A lysine from the guanine-recognition motif stands at one end of the site considered here, on the TrmE-type G domain of the tRNA modification GTPase MnmE from Ruthia magnifica subsp. Calyptogena magnifica. A 78-residue minibinder faces this site with two helices.

Target sequence: GLNVVIAGKPNAGKSSLLNALTQESSAIVTDIAGTTRDVLKETICVNGMPLNIIDTAGLHDSDDKIEKEGIKRAHFEIERADVVLMVFDAQDDKPDFSILPKNIDDQPLLLIKNKVDLISGAVKKEMINNIVQLSISAKHSKGMELLRKELSDIAG

Starting binder: SLEAMLKEYKDYMKKYKKRMKILEKQIKEVEEELKKGENEGYLRKRLDELEDKYAEALYLYNYSKRRKEALEAMIAAQ

Folding the sequences together gives this model.
């Protein structure tokens, strides 16, 4: 499946985005030969396309065992990232690219301007410095069709 | 064991469901304060922060639920 890296500051709304992407009940937990609990993988399906979600920016930075396990499993998939979703709060002027992992420089990048509802902004797709930017409100599941279409186009 | 893992994910589901209920109450309290028309900037920022925490708890609840269901299927297939 397509390996999707999600990056963004805390409170950019990454969890709301993940909730919206997994809403379709098509997430699949796979059993891998020789599996222990540390190797159970989650794949979500978007328009029939399996996605492996990797969070690189501390979505679950806590002492909680399950929160750390989710992050660790995602990190093992990072070397094969096919696309990076750079999520930022629409209330910020610009995304903070300094939070991106250095090893994803050559991957396709989508800018996700989230929380546009807080600035009375429209759901839209636009080009910003030759990078696709999608303006959405993940909390309200608005603009998610634009994201699903872009991910499908990248998968081919 | 699969049964031990299943119990762990059931316990996580309970934990995150409880966290969601606490956050729902806190969100409702902030929403009621917003109706009074004072401190709107502060209260809207706090509401946004609480809603982000709720989304995180909801994600972790559903993450744990999906693993619980997968483990139940594996145990049933034995």
């Amino acid at each position: 499946g397509l390996n999707v890296v999600i990056a963004g500051k805390p409170n950019a709304g990454k969890s709301s985005l993940l909730n919206a992407l997994t809403q379709e009940s098509s997430a699949i937990v796979t059993d891998i030969a020789g599996t222990t609990r540390d190797v159970l993988k989650e794949t979500i399906c978007v328009n029939g396309m399996p996605l492996n979600i990797i969070d690189t920016a501390g979505l679950h930075d806590s002492d909680d065992k399950i929160e750390k396990e989710g992050i660790k499993r995602a990190h093992f998939e990072i070397e094969r990232a096919d696309v990076v979703l750079m999520v930022f709060d629409a209330q910020d002027d610009k995304p903070d690219f300094s939070i991106l992992p250095k090893n994803i420089d050559d991957q396709p990048l989508l800018l996700i301007k989230n929380k546009v509802d807080l600035i009375s902004g429209a759901v839209k797709k636009e080009m910003i410095n030759n990078i696709v930017q999608l303006s959405i409100s993940a909390k309200h599941s608005k603009g998610m069709e634009l994201l699903r279409k872009e991910l499908s186009d990248i998968a081919g | 064991s699969l049964e031990a893992m299943l119990k762990e994910y059931k316990d996580y589901m309970k934990k995150y469901k409880k966290r969601m209920k606490i956050l729902e109450k806190q969100i409702k309290e902030v929403e009621e304060e917003l109706k009074k028309g004072e401190n709107e900037g502060y209260l809207r920022k706090r509401l946004d922060e609480l809603e982000d925490k709720y989304a995180e708890a909801l994600y972790l609840y559903n993450y744990s639920k999906r693993r619980k269901e997968a483990l139940e299927a594996m145990i049933a297939a034995q």

All structures and binding changes here come from a computational model, and none is measured. Each trial mutates the incumbent, the best binder so far.

## Trial 1: A55N

Binder Ala55, on helix 2, rests against target Ser15 and Ser16, and its backbone hydrogen-bonds to target Asn19. What does asparagine do here?

Prediction: A55N ranks worse and is dropped. Asn55 hydrogen-bonds to target Ser16 but loses the packing against Ser15, and binder Tyr59 loses its backbone bond to target Asn19. The space probably suits a smaller side chain.

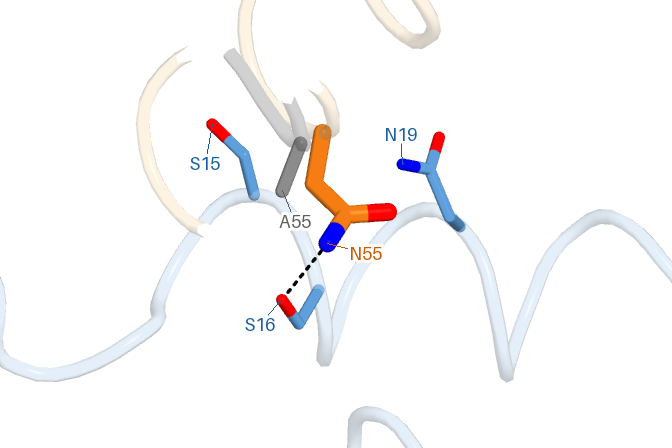
A55N beside target Ser15, Ser16 and Asn19, with the old side chain gray, the new one orange and target residues blue. The close-ups each come from a single predicted structure, whose polar contacts are dashed; the discussion ignores those that don't recur across predictions.

## Trial 2: A55Y

How does tyrosine fare in place of the same alanine, against target Ser15 and Ser16?

Prediction: Predicted binding is weaker, so Ala55 stays. The mutant cannot be placed reliably, leaving no contacts to interpret, though both replacements are consistent with limited room.

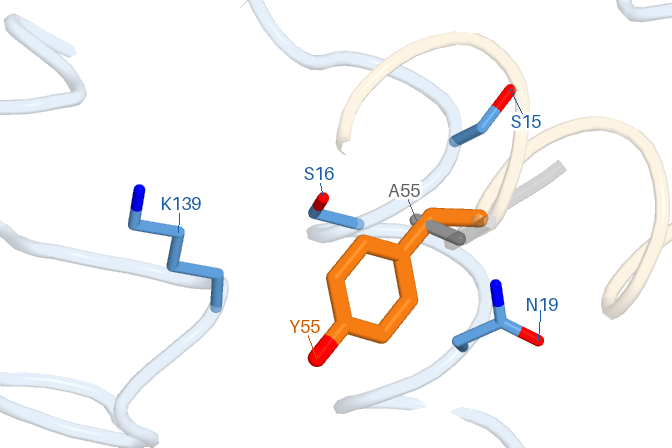
A55Y with target Ser15, Ser16, Asn19 and Lys139.

## Trial 3: R19K/D52N/Y63E

Binder Arg19 and Asp52 form salt bridges with target Glu67 and Lys115, respectively, while binder Tyr63 lies against target Ile66. What follows from changing all three?

Prediction: The mutant ranks about the same and is set aside. In a shifted pose, Lys19 has no steady partner, and Asn52 hydrogen-bonds to target Lys115 and the Asn11 backbone. Glu63 bonds to target His60 but approaches the similarly charged Glu42. Gains and losses may cancel.

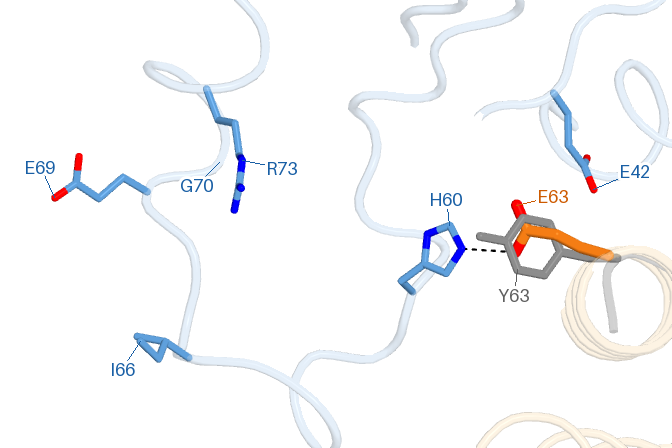
Y63E with target Glu42, His60, Ile66 and Arg73.

## Trial 4: Y16I/R66N/R67Q

Binder Tyr16 hydrogen-bonds to target Asp64 and touches Ile66. Binder Arg66 meets target Ala27 and pairs with Glu42, while binder Arg67 leans on target Val29. What do smaller, neutral replacements bring?

Prediction: The trio is predicted to weaken binding and is dropped. The binder shifts, and Gln67 bonds to the target backbone at Asp31 and Ala33. However, Ile16 holds no lasting contact and Asn66 only grazes the target, losses that may outweigh the gain.

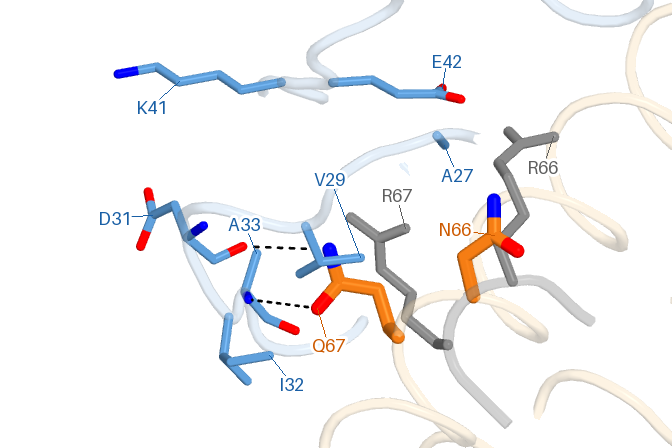
R66N/R67Q with target Ala27, Val29, Asp31, Ala33 and Glu42.

## Trial 5: Y12I/K15H

On helix 1, binder Tyr12 sits against target Ile66, and binder Lys15 forms a salt bridge with target Asp64. How do isoleucine and histidine compare?

Prediction: This design is predicted to bind far better and becomes the incumbent. The pose changes, bringing binder Ile12 and Tyr63 onto target Leu59, while His15 merely brushes target Asp61. A compact, branched side chain plausibly lets both helices settle around the hydrophobic leucine, although this trial alone cannot separate the mutations.

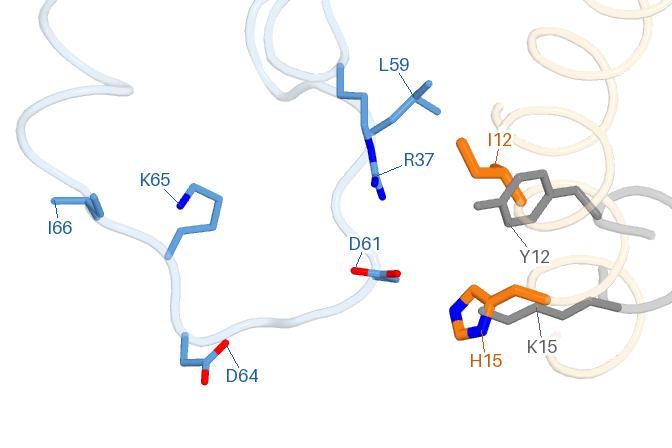
Y12I/K15H with target Leu59, Asp61, Asp64 and Ile66.

## Trial 6: Y63F

Binder Tyr63 now nestles among target Leu40, Glu42 and Leu59. Does removing its hydroxyl matter?

Prediction: Predicted affinity is essentially unchanged, and Tyr63 stays. Phe63 keeps those neighbours and adds target Thr35. Elsewhere, hydrogen bonds to target Asp61 appear while some hydrophobic packing is lost. The ring seems to matter more than the hydroxyl.

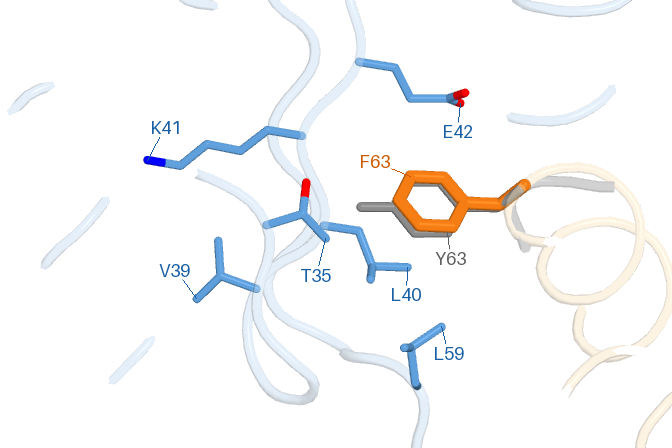
Y63F with target Thr35, Leu40, Glu42 and Leu59.

## Trial 7: H15K

Binder His15 scarcely reaches target Asp61. What happens when lysine returns?

Prediction: Predicted affinity increases slightly, and H15K is carried forward. Lys15 forms a salt bridge with target Asp61, probably helped by its length and dependable positive charge. The incumbent now differs from the start only by Y12I, which ties the earlier large gain to that mutation.

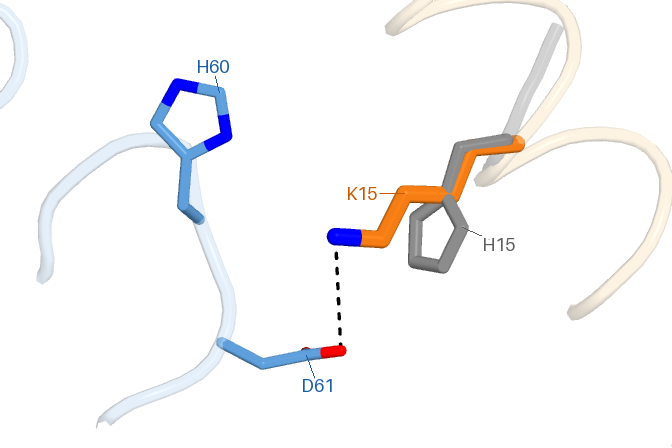
H15K with target His60 and Asp61.

## Trial 8: R19K/D52N/R67H

Binder Arg19 now pairs with target Asp61, and binder Asp52 with target Lys115. Binder Arg67 touches target Val29 and Ile32, bonds to the Lys41 backbone and pairs with Glu42. What comes of replacing these charged residues together?

Prediction: The combination ranks slightly better and becomes the incumbent. Lys19 bridges to target Asp61 and Asp63, and Asn52 bonds to target Lys115 and the Asn11 backbone. His67 fits against target Thr30, Ile32 and Glu42 and hydrogen-bonds to Thr35. Binder Lys53 gains a salt bridge to target Asp63, while binder Lys15 loses its link to Asp61. A closer polar fit may explain the gain, but no single mutation can claim it.

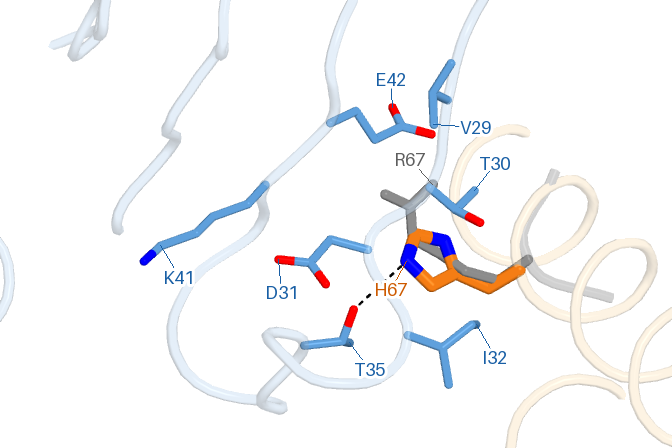
R67H with target Thr30, Ile32, Thr35 and Glu42.

## Trial 9: Y59W

Binder Tyr59 lies against target Leu18 and Leu40. How does a larger aromatic ring do?

Prediction: Y59W is predicted to bind worse and is dropped. Trp59 retains both leucines, reaches target Thr22 and hydrogen-bonds to Asp55, while binder Tyr16, Arg66 and His67 exchange partners. The contacts do not clearly explain the decline, though the extra bulk may disturb the fit elsewhere.

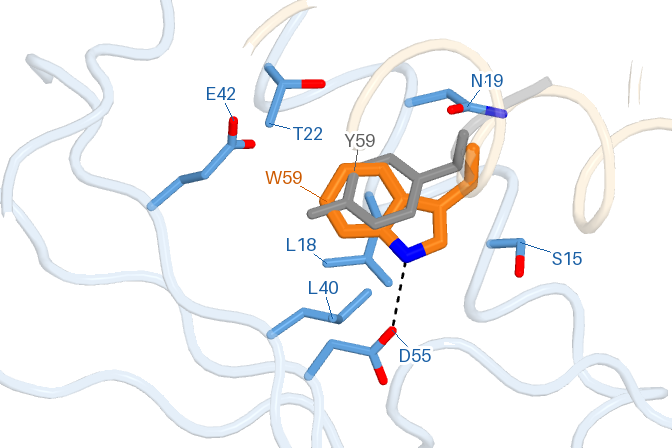
Y59W with target Leu18, Thr22, Leu40 and Asp55.

## Trial 10: E56A/Y63L

Binder Glu56 hydrogen-bonds to target Ser62 but sits near the negative Asp61. Binder Tyr63 contacts target Leu40, Glu42 and Leu59 and bonds to the Lys41 backbone. What if both become smaller and nonpolar?

Prediction: Predicted binding is far weaker, and the incumbent stands. No dependable pose emerges. Losing the glutamate's hydrogen bonds, the aromatic ring or both may cost more than easing the repulsion saves.

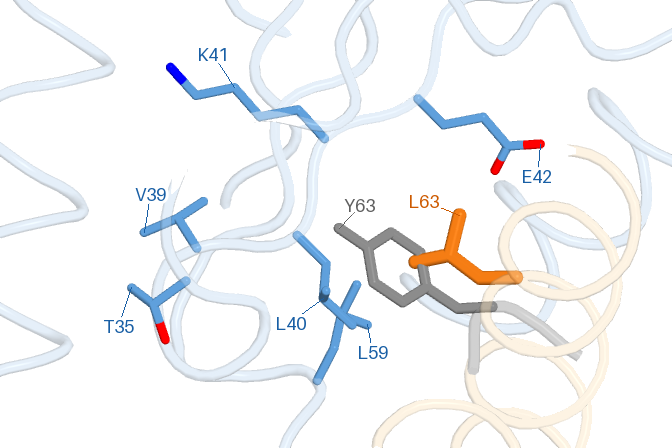
Y63L with target Leu40, Lys41, Glu42 and Leu59.

## Trial 11: E51Q/R66Y

Binder Glu51 forms a salt bridge with target Lys139, while binder Arg66 pairs with target Glu42 and touches Ile28. What is the effect of neutral side chains at both positions?

Prediction: The pair ranks far worse and is discarded. Its placement on the target is uncertain. Lost charge pairing is a plausible cause, but the tyrosine's shape could also contribute.

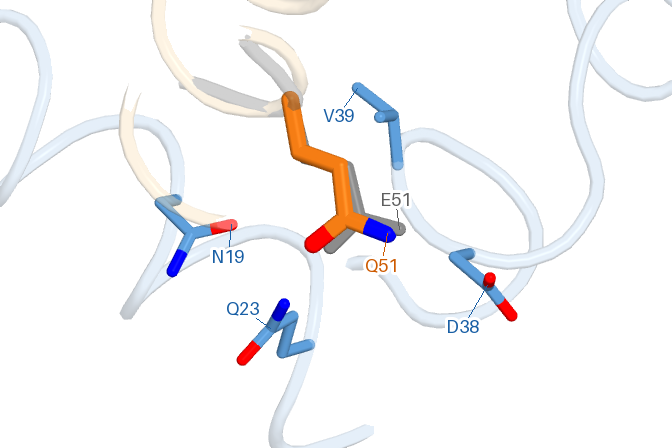
E51Q, with the old binder laid onto the new pose, beside target Asn19, Gln23, Asp38 and Val39.

## Trial 12: E8W

Binder Glu8 lies along target Arg37 and forms a salt bridge with it. What changes with tryptophan?

Prediction: Predicted affinity decreases, so Glu8 remains. Trp8 touches target Arg37 and Leu59 and hydrogen-bonds to Asp61, but cannot balance the arginine's charge. Although binder Lys15 gains contacts, binder Lys19 and Lys53 lose their salt bridges to target Asp61 and Asp63, respectively. The added packing probably fails to repay the disrupted charge network.

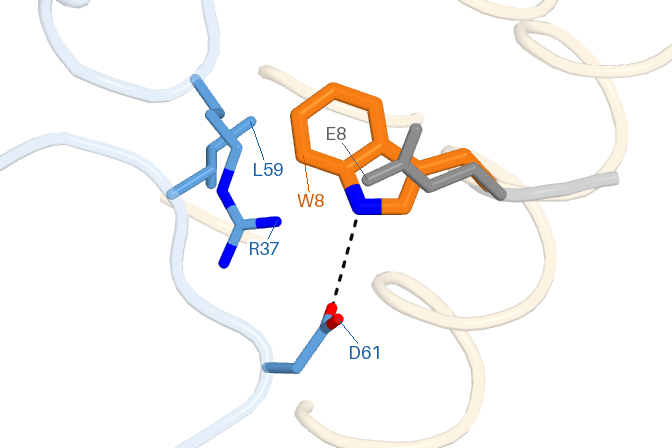
E8W with target Arg37, Leu59 and Asp61.

## Trial 13: H67S/L71P

Binder His67 contacts target Thr30, Ile32, Thr35 and Glu42, and binder Leu71 also covers Ile32. How do serine and proline fare here?

Prediction: These mutations are predicted to weaken binding greatly, and neither is kept. Ser67 retains only target Thr30, to which it hydrogen-bonds, and Pro71 hardly meets target Ile32. Reduced packing and proline's tendency to disrupt helices may both contribute.

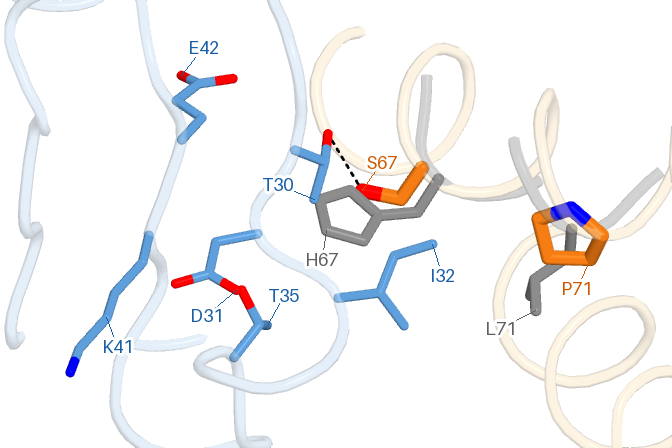
H67S/L71P with target Thr30, Ile32, Thr35 and Glu42.

## Trial 14: I12Y/N52D/H67R

Binder Ile12 rests on target Leu59, binder Asn52 bonds to target Asn11 and Lys115, and binder His67 lies against the target loop around Ile32. What does restoring the starting residues do?

Prediction: The design is predicted to bind far worse and is dropped. The pose moves, with Tyr12 meeting target Arg37 and Asp63 instead of Leu59. Asp52 and Arg67 regain salt bridges to target Lys115 and Glu42, respectively. Losing Ile12 is a likely contributor, given its earlier effect, but this trial does not isolate it.

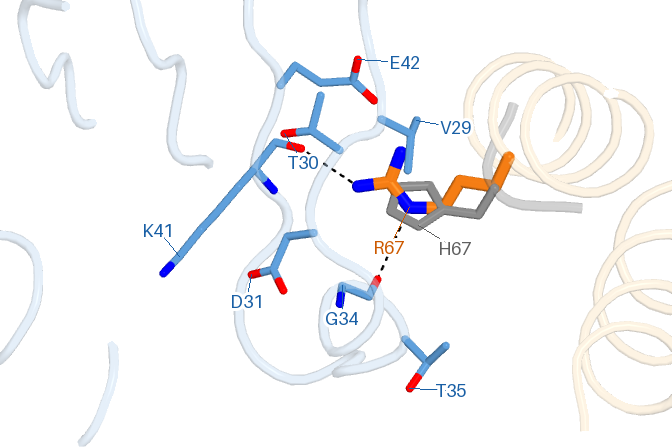
H67R with target Val29, Gly34, Lys41 and Glu42.

## What the target wants

The best design overall comes from trial 8. It carries Y12I/R19K/D52N/R67H, has a confidently modelled interface and is predicted to bind far better than the start.

Final binder: SLEAMLKEYKDIMKKYKKKMKILEKQIKEVEEELKKGENEGYLRKRLDELENKYAEALYLYNYSKRHKEALEAMIAAQ

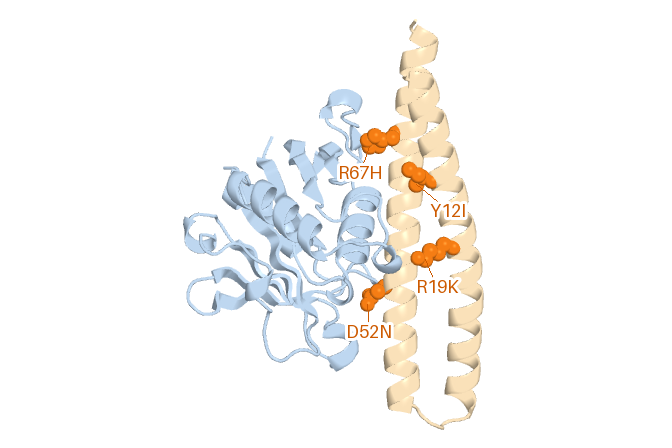
The final complex, with the target pale blue, the binder pale orange and side chains that differ from the start as orange spheres.

The predictions most clearly favor a compact hydrophobic side chain, isoleucine, at binder position 12, against target Leu59. On helix 2 they favor Tyr59 against target Leu18 and Leu40, and an aromatic ring at position 63, where tyrosine and phenylalanine rank alike. Binder His67, Ala70, Leu71 and Met74 cover target Ile32.

Around this core, the favored design matches charges: binder Glu8, Glu51 and Arg66 face target Arg37, Lys139 and Glu42, respectively, and binder Lys15, Lys19 and Lys53 face the target's acidic stretch from Asp61 to Asp64. Binder Asn52 hydrogen-bonds to target Asn11 and Lys115, and binder Glu56 to target Ser62. Most of these roles rest on modelled contacts or grouped mutations, so they are less certain.

The predictions argue against enlarging binder Ala55 or placing tryptophan at position 8 or 59, even when new contacts appear. They also disfavor trimming positions 56 and 63 together, neutralizing 51 and 66 together, and combining serine at 67 with proline at 71.